The target was a YCII-related domain-containing protein from a Bacteroidota bacterium.

Target sequence: MPHFLYLIKPVNDWSTGNFTEEEGRLMGEHFAYLKQKFDEGKVMMVGPCVDTTMGIGILETDTPEEAEEIGNNDPAVKAGIVTLEIKDYRVSLWRNSK

Starting nanobody, numbered sequentially along the chain: QVQLQESGGGLVQPGGSLRLSCAASGSTFIISAMGWYRQVPGKERELVATIKRDGETHFADSARGRFTISRGNAKNTVYLQMNNLKPEDTAVYYCWSLQYNPVPSATWGQGTQVTVSS

A model of the two together, with the target as the first chain:
Amino acid sequence: MPHFLYLIKPVNDWSTGNFTEEEGRLMGEHFAYLKQKFDEGKVMMVGPCVDTTMGIGILETDTPEEAEEIGNNDPAVKAGIVTLEIKDYRVSLWRNSK
Amino acid sequence: QVQLQESGGGLVQPGGSLRLSCAASGSTFIISAMGWYRQVPGKERELVATIKRDGETHFADSARGRFTISRGNAKNTVYLQMNNLKPEDTAVYYCWSLQYNPVPSATWGQGTQVTVSS
């Protein structure tokens, strides 16, 4: 099954206080959207880097076109408050939690 | 659920100093940045200074050189040392934080009054 890196970064530097209520709302919609894709089995993991304003995820989709469609329909991406990169990714090691 | 508790405001003469403190409390959050804004009645709130989790700082031009910002050892407290205060520094000073839980959110304190008068 193909995997894809899902990398997002905010357009504005939120760490200098440039974070609006609208951006907060859109990031909430963004999380709900990815949660839905996770429940559909299309997302293996997502999360923010705790010391930066960057988020990463790993998608598992049948085709690269499906991964791009998931990314292009992300509410935060569509609203232009984050940038998105999707890259082919090879899972070489994966340790399951018991 | 992040709550901010500010202290240290008050009345001071021109050229004086004040130290503002802000402590963040609550559970299940990672604070990425903290800082201070200020507001004069009838004007927009303006940035004073911010500090990131890694210690990187940013200052508005009006504060650079006179103010310093630092974090406490626990990283959930921020201090603003204000030196050489001027009447134009009179404002309500608001503590601000950016955190993740699990999405990014910003929190504002209730404000502390700083008055600089001769």

All structures and binding outcomes described here were predicted by computation, and none was measured in an assay.

The first trial made the mutation Ala106Leu in the binder's CDR3, and binding was predicted to be stronger than in the starting design. Alanine had touched only target Phe19, whereas leucine also reached target Gly17, although binder Tyr37 lost its contact with that glycine. The longer nonpolar side chain probably covered this stretch of target loop more fully. This variant became the running best.

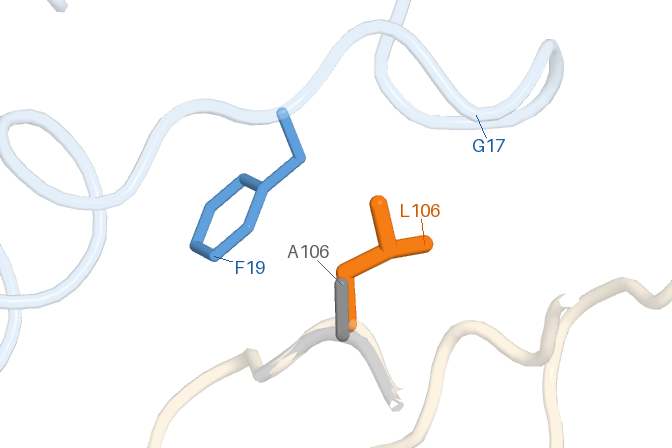
Ala106Leu is shown beside target Gly17 and Phe19, with the old side chain in gray, the new one in orange and target residues in blue. Here and below, any dashes link polar atoms that lie close in one sampled model; some don't hold up in repeat predictions, and the text doesn't count them.

The interaction made by the Arg53Ile variant, mutated in CDR2, was predicted to keep about the strength of the running best. Arginine had formed a salt bridge with target Asp51. Isoleucine lay against target Val50 instead, and binder Val103 gained a contact with target Gly28. Either the new contacts made up for the salt bridge or the bridge had contributed little. Arg53 was retained.

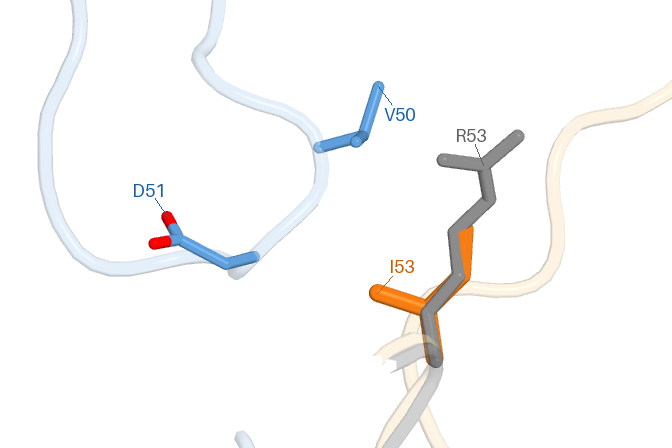
Arg53Ile is shown with target Val50 and Asp51.

Introduced into CDR3, Leu98Tyr severely compromised the predicted affinity. Leucine had rested against target Trp14, and tyrosine extended to target Ser15 and Phe19 as well, while binder Tyr37 lost its hydrogen bond to the backbone of target Thr16. One possible cost was the tyrosine hydroxyl, since burying a polar group among nonpolar rings is unfavorable unless it finds a partner. The mutation was dropped.

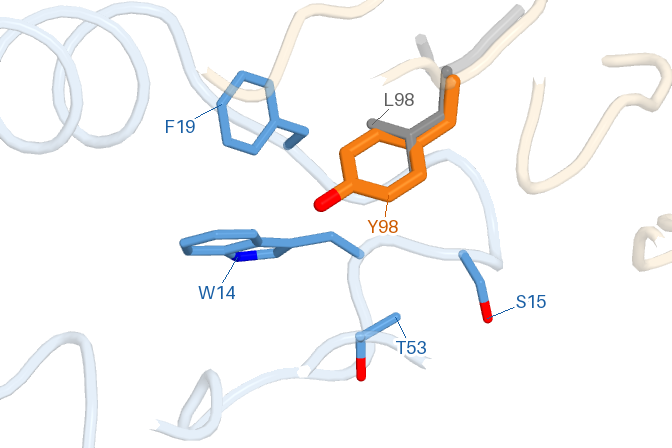
Leu98Tyr is shown with target Trp14, Ser15 and Phe19.

As a result of Ser105Leu, also in CDR3, a great deal of computed affinity was lost. Both serine and leucine only grazed target Phe19, so the added nonpolar bulk bought no real contact. Elsewhere, binder Ser32 lost its hydrogen bond to the backbone of target Val50. These changes did not readily account for so large a drop, and Ser105 stayed.

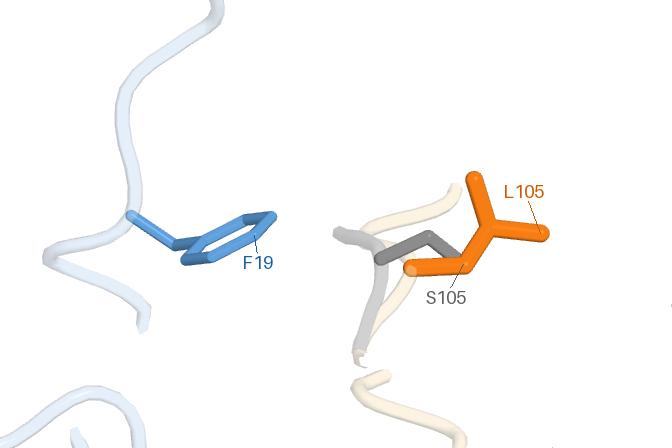
Ser105Leu is shown with target Phe19.

Versus the running best, a variant combining Ser32Ile in CDR1, Thr50Met in CDR2 and Ser105Asp in CDR3 was predicted to be the weaker binder. Ile32 traded serine's hydrogen bond to target Val50 for contact with target Thr52. Met50 only brushed target Ser15 and Thr16, where threonine had sat against Thr16, and Asp105 remained at the fringe of target Phe19. Binder Tyr100 gained a hydrogen bond to the backbone of target Cys49. The loss could not be assigned to any one mutation, and none was kept.

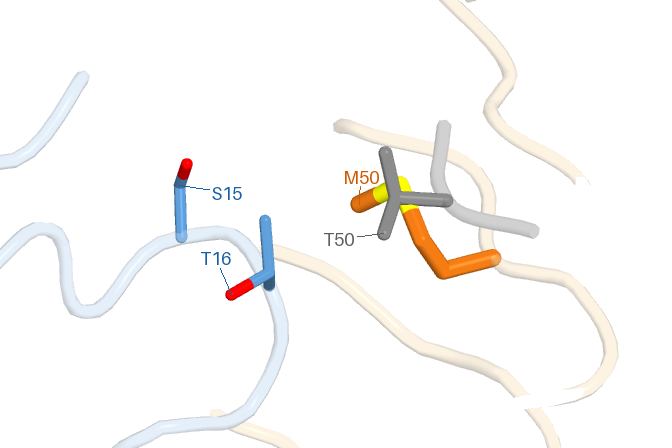
Thr50Met is shown with target Ser15 and Thr16.

Binding was next examined for Thr50Tyr and Lys52Asn in CDR2 together with Leu106His in CDR3, and the predicted result was a large loss relative to the running best. The original residues had touched target Thr16, Ser15, and Gly17 and Phe19, respectively, so all the mutations fell along the same target loop. The variant could not be placed reliably on the target, leaving its contacts and the role of each mutation unknown. It was set aside.

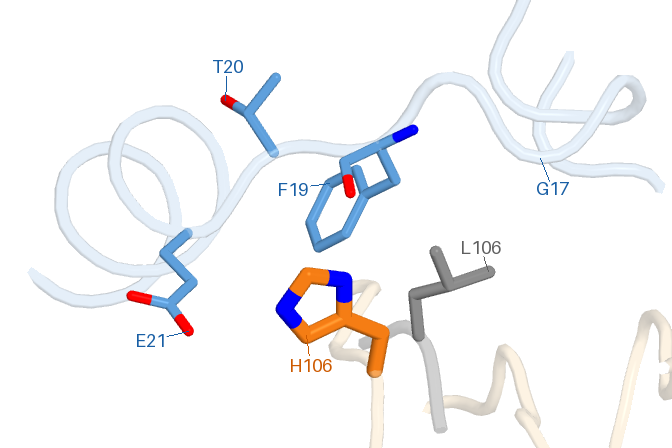
Leu106His is shown with target Gly17, Phe19, Thr20 and Glu21.

In the Tyr100Arg variant, mutated in CDR3, the modelled bond with the target was weaker than in the running best. Arginine still met target Pro48, as tyrosine had, but binder Arg53 lost its salt bridge to target Asp51. Aromatic rings stack well on proline, and a flexible, charged side chain was probably a poorer match for that surface. Tyr100 was retained.

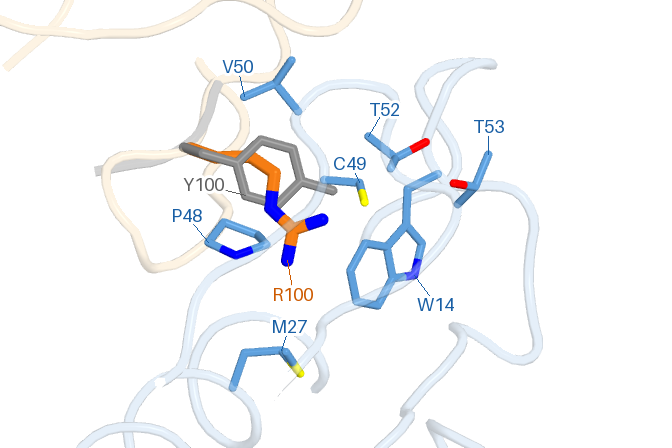
Tyr100Arg is shown with target Pro48 and nearby residues, including Trp14, Val50 and Thr52.

The interaction made by the Leu106Pro variant was predicted to lose strength against the running best. Proline kept the contact with target Phe19 but, like the original alanine, fell short of target Gly17. Binder Trp96 shifted from target Thr16 to Ser15, binder His58 met Thr16, and binder Ser32 lost its hydrogen bond. The result supported the idea that leucine's reach mattered, though proline may also have constrained the backbone. Leu106 stayed.

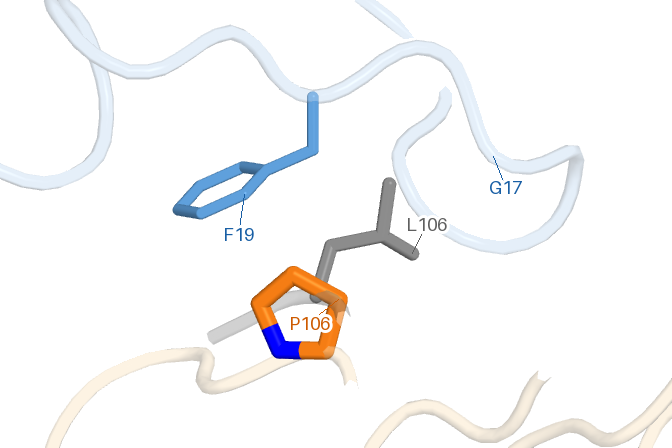
Leu106Pro is shown with target Gly17 and Phe19.

Introduced together, Ile30Val and Ala33Ile in CDR1 and Pro102Val in CDR3 compromised the predicted affinity. Val30 and Val102 kept their predecessors' contacts with target Val50 and Phe31, respectively. Ile33 still touched target Ser15 and added target Thr52, which binder Leu98 and Tyr100 now reached too, while the salt bridge from binder Arg53 disappeared. Wider contact thus did not ensure a better outcome. No single mutation could be blamed, and all were discarded.

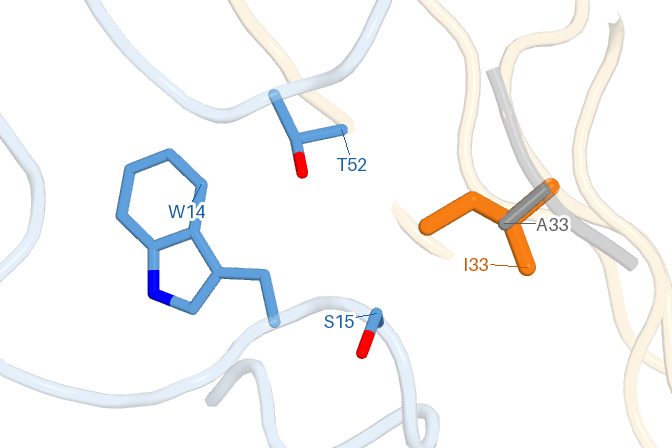
Ala33Ile is shown with target Trp14, Ser15 and Thr52.

As a result of Ser32Arg in CDR1, predicted affinity fell sharply. Arginine kept serine's hydrogen bond to the backbone of target Val50, lay against that residue and also bonded to the backbone of target Cys49. Binder Lys52 and Leu98 made new interactions with target Ser15, and binder Tyr37 switched its hydrogen bond from target Thr16 to Gly17. However, binder Ile30 lost target Val50 and binder Leu106 lost target Gly17. Accommodating the long side chain seemed to have unsettled the wider interface, and it was not kept.

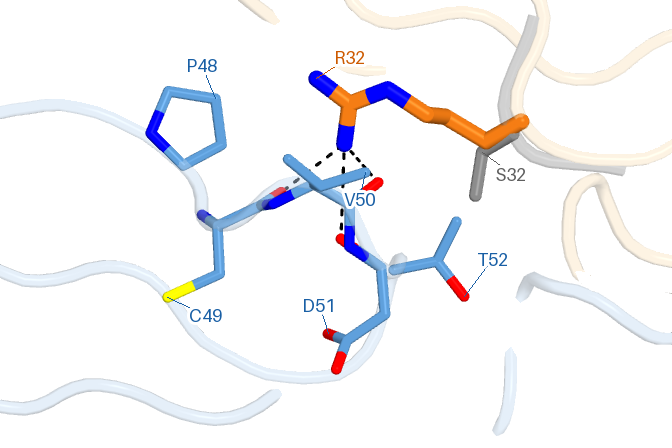
Ser32Arg is shown with the target stretch from Pro48 to Thr52.

Versus the running best, the Ser105Phe variant was expected to be the weaker binder. Even an aromatic ring at this CDR3 position scarcely reached target Phe19. Binder Tyr100 gained target Thr52, and binder Arg53 lost its salt bridge. As no replacement for Ser105 had improved the contact, the serine may have mattered more for the shape of CDR3 than for touching the target. It was retained.

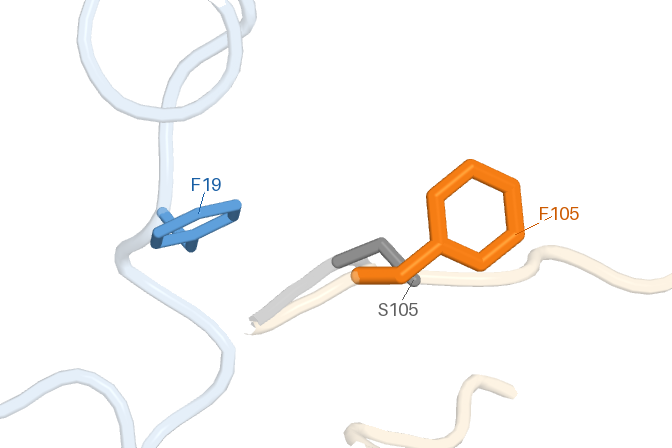
Ser105Phe is shown with target Phe19.

For Lys52His in CDR2, the computed result was a large loss of binding relative to the running best. Histidine preserved lysine's contact with target Ser15 and added a hydrogen bond to it. Binder Leu98 and Tyr100 gained target Thr52, while the salt bridge from binder Arg53 was again absent. The contacts did not explain the size of the loss, though lysine's length, flexibility or charge may have been useful. Lys52 stayed.

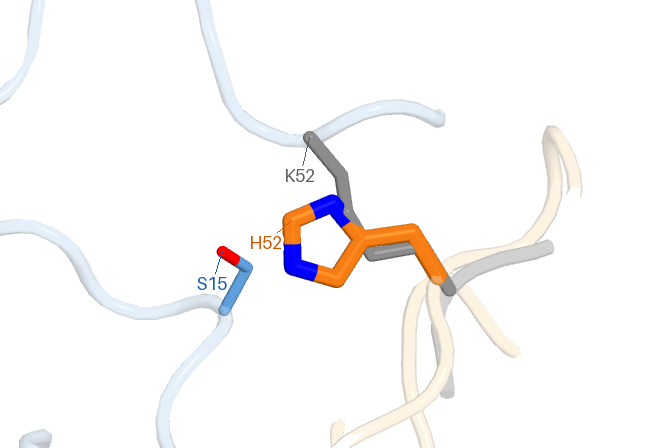
Lys52His is shown with target Ser15.

In the Ser32Ala variant, the predicted bond with the target was stronger than in the running best. Alanine gave up the hydrogen bond to the backbone of target Val50 and only skimmed target Val50 and Thr52. Binder Arg53 also lost its salt bridge, so neither polar interaction appeared essential, and their absence alone was unlikely to explain the earlier losses. Taken with the arginine and isoleucine variants, this suggested that position 32 suited a small side chain. Ser32Ala joined Ala106Leu in the running best.

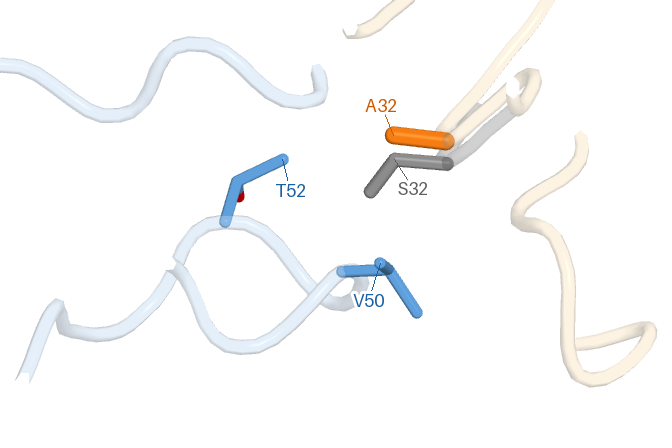
Ser32Ala is shown with target Val50 and Thr52.

The interaction made by the Pro102Asp variant, mutated in CDR3, was predicted to gain strength over the running best. Aspartate lay against target Phe31 just as proline had, with no new hydrogen bond or salt bridge, so the contacts offered no explanation. A change in the loop's preferred shape or a more favorable charge was possible. The mutation was carried forward.

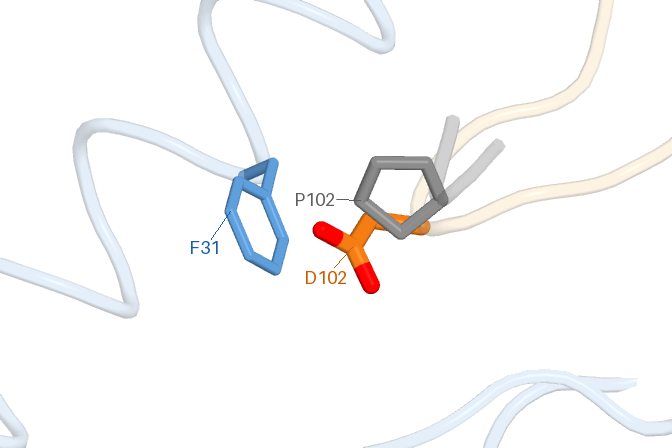
Pro102Asp is shown with target Phe31.

Introduced together, Thr50Ser and Asp54Ser in CDR2 and Leu98Phe in CDR3 improved the predicted affinity. Binder position 50 only brushed target Ser15 and Thr16 before and after, and position 54 made no lasting contact in either form. Phe98 met target Trp14, Phe19 and Thr52, as leucine had in the running best. A ring without tyrosine's hydroxyl plausibly suited these largely aromatic neighbors, but the gain could not be credited to it separately, and tyrosine had been tried in a different background. All three mutations entered the running best.

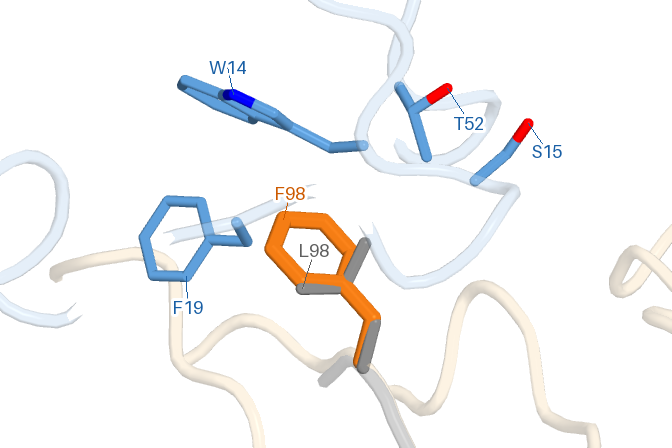
Leu98Phe is shown with target Trp14, Ser15, Phe19 and Thr52.

As a result of Ile30Leu in CDR1, predicted affinity was lost. Isoleucine had rested against target Val50, whereas leucine held no consistent contact with the target. New contacts from binder Arg53, Tyr100 and Val103 to target Val50, Trp14 and Met27, respectively, did not make up the difference. Branching next to the backbone probably helped to reach Val50, since valine, which shares that feature, had also kept the contact. Ile30 was retained.

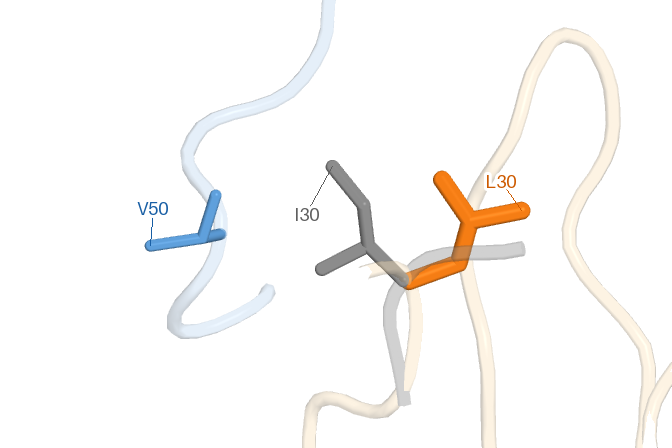
Ile30Leu is shown with target Val50.

Versus the running best, the Pro104Asn variant, mutated in CDR3, was predicted to be a much weaker binder. Proline had nestled against target Trp14, Phe19 and Met27. Asparagine kept the aromatic neighbors but lost Met27. Binder Leu47 also lost target Thr16, while binder Val103 gained target Gly28. A polar amide was probably ill suited to this hydrophobic cluster, and removing proline may have loosened the loop. Pro104 stayed.

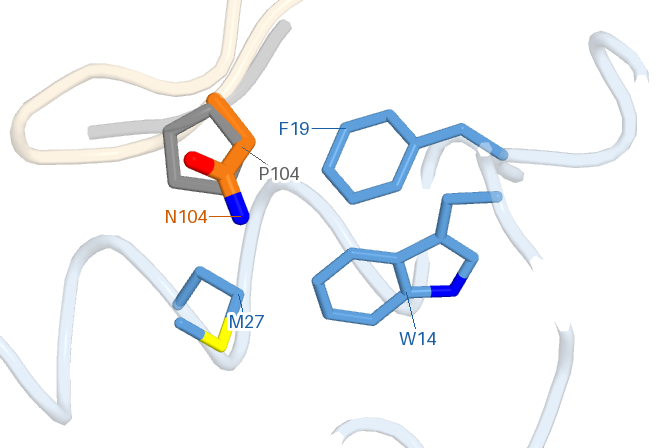
Pro104Asn is shown with target Trp14, Phe19 and Met27.

The best design overall carried Ser32Ala, Thr50Ser, Asp54Ser, Leu98Phe, Pro102Asp and Ala106Leu. It was predicted to bind far better than the starting nanobody, and its interface was modelled with confidence.

Final sequence: QVQLQESGGGLVQPGGSLRLSCAASGSTFIIAAMGWYRQVPGKERELVASIKRSGETHFADSARGRFTISRGNAKNTVYLQMNNLKPEDTAVYYCWSFQYNDVPSLTWGQGTQVTVSS

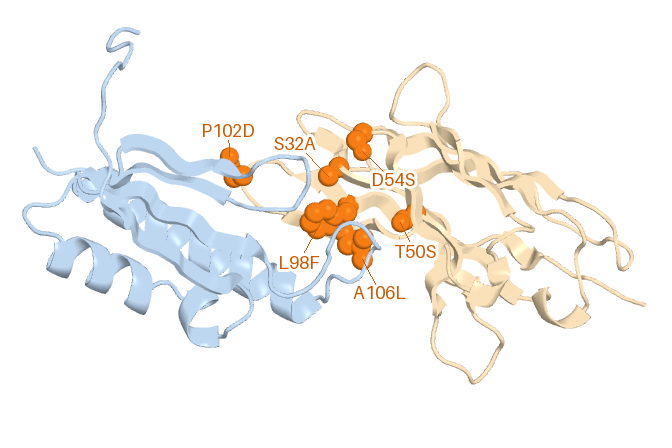
The whole final complex is shown with the target in pale blue, the binder in pale orange and the side chains that differ from the start as orange spheres.

The predictions favored a binder that covered the target's Trp14 to Phe19 loop and neighboring Met27 with nonpolar CDR3 side chains: phenylalanine or leucine at 98, proline at 104 and leucine at 106. Binder Ala33, Tyr37, Leu47, Lys52 and Trp96 lined the same loop, with Tyr37 hydrogen bonding to the backbone of target Thr16. Of these, only Lys52 was mutated alone, and lysine was strongly preferred to histidine. Around target Pro48, Val50 and Thr52, the predictions favored aromatic tyrosine at binder position 100, isoleucine at 30 and a small alanine at 32. Target Phe31 was met by binder Val103 and by position 102, where aspartate was preferred to proline.

The predictions disfavored bulky side chains at binder positions 32 and 105, tyrosine at 98, arginine at 100, asparagine at 104 and proline at 106. They gave little reason to preserve the salt bridge to target Asp51 or to pursue extra hydrogen bonds for their own sake, favoring instead side chains whose size and shape fitted the target's nonpolar patches.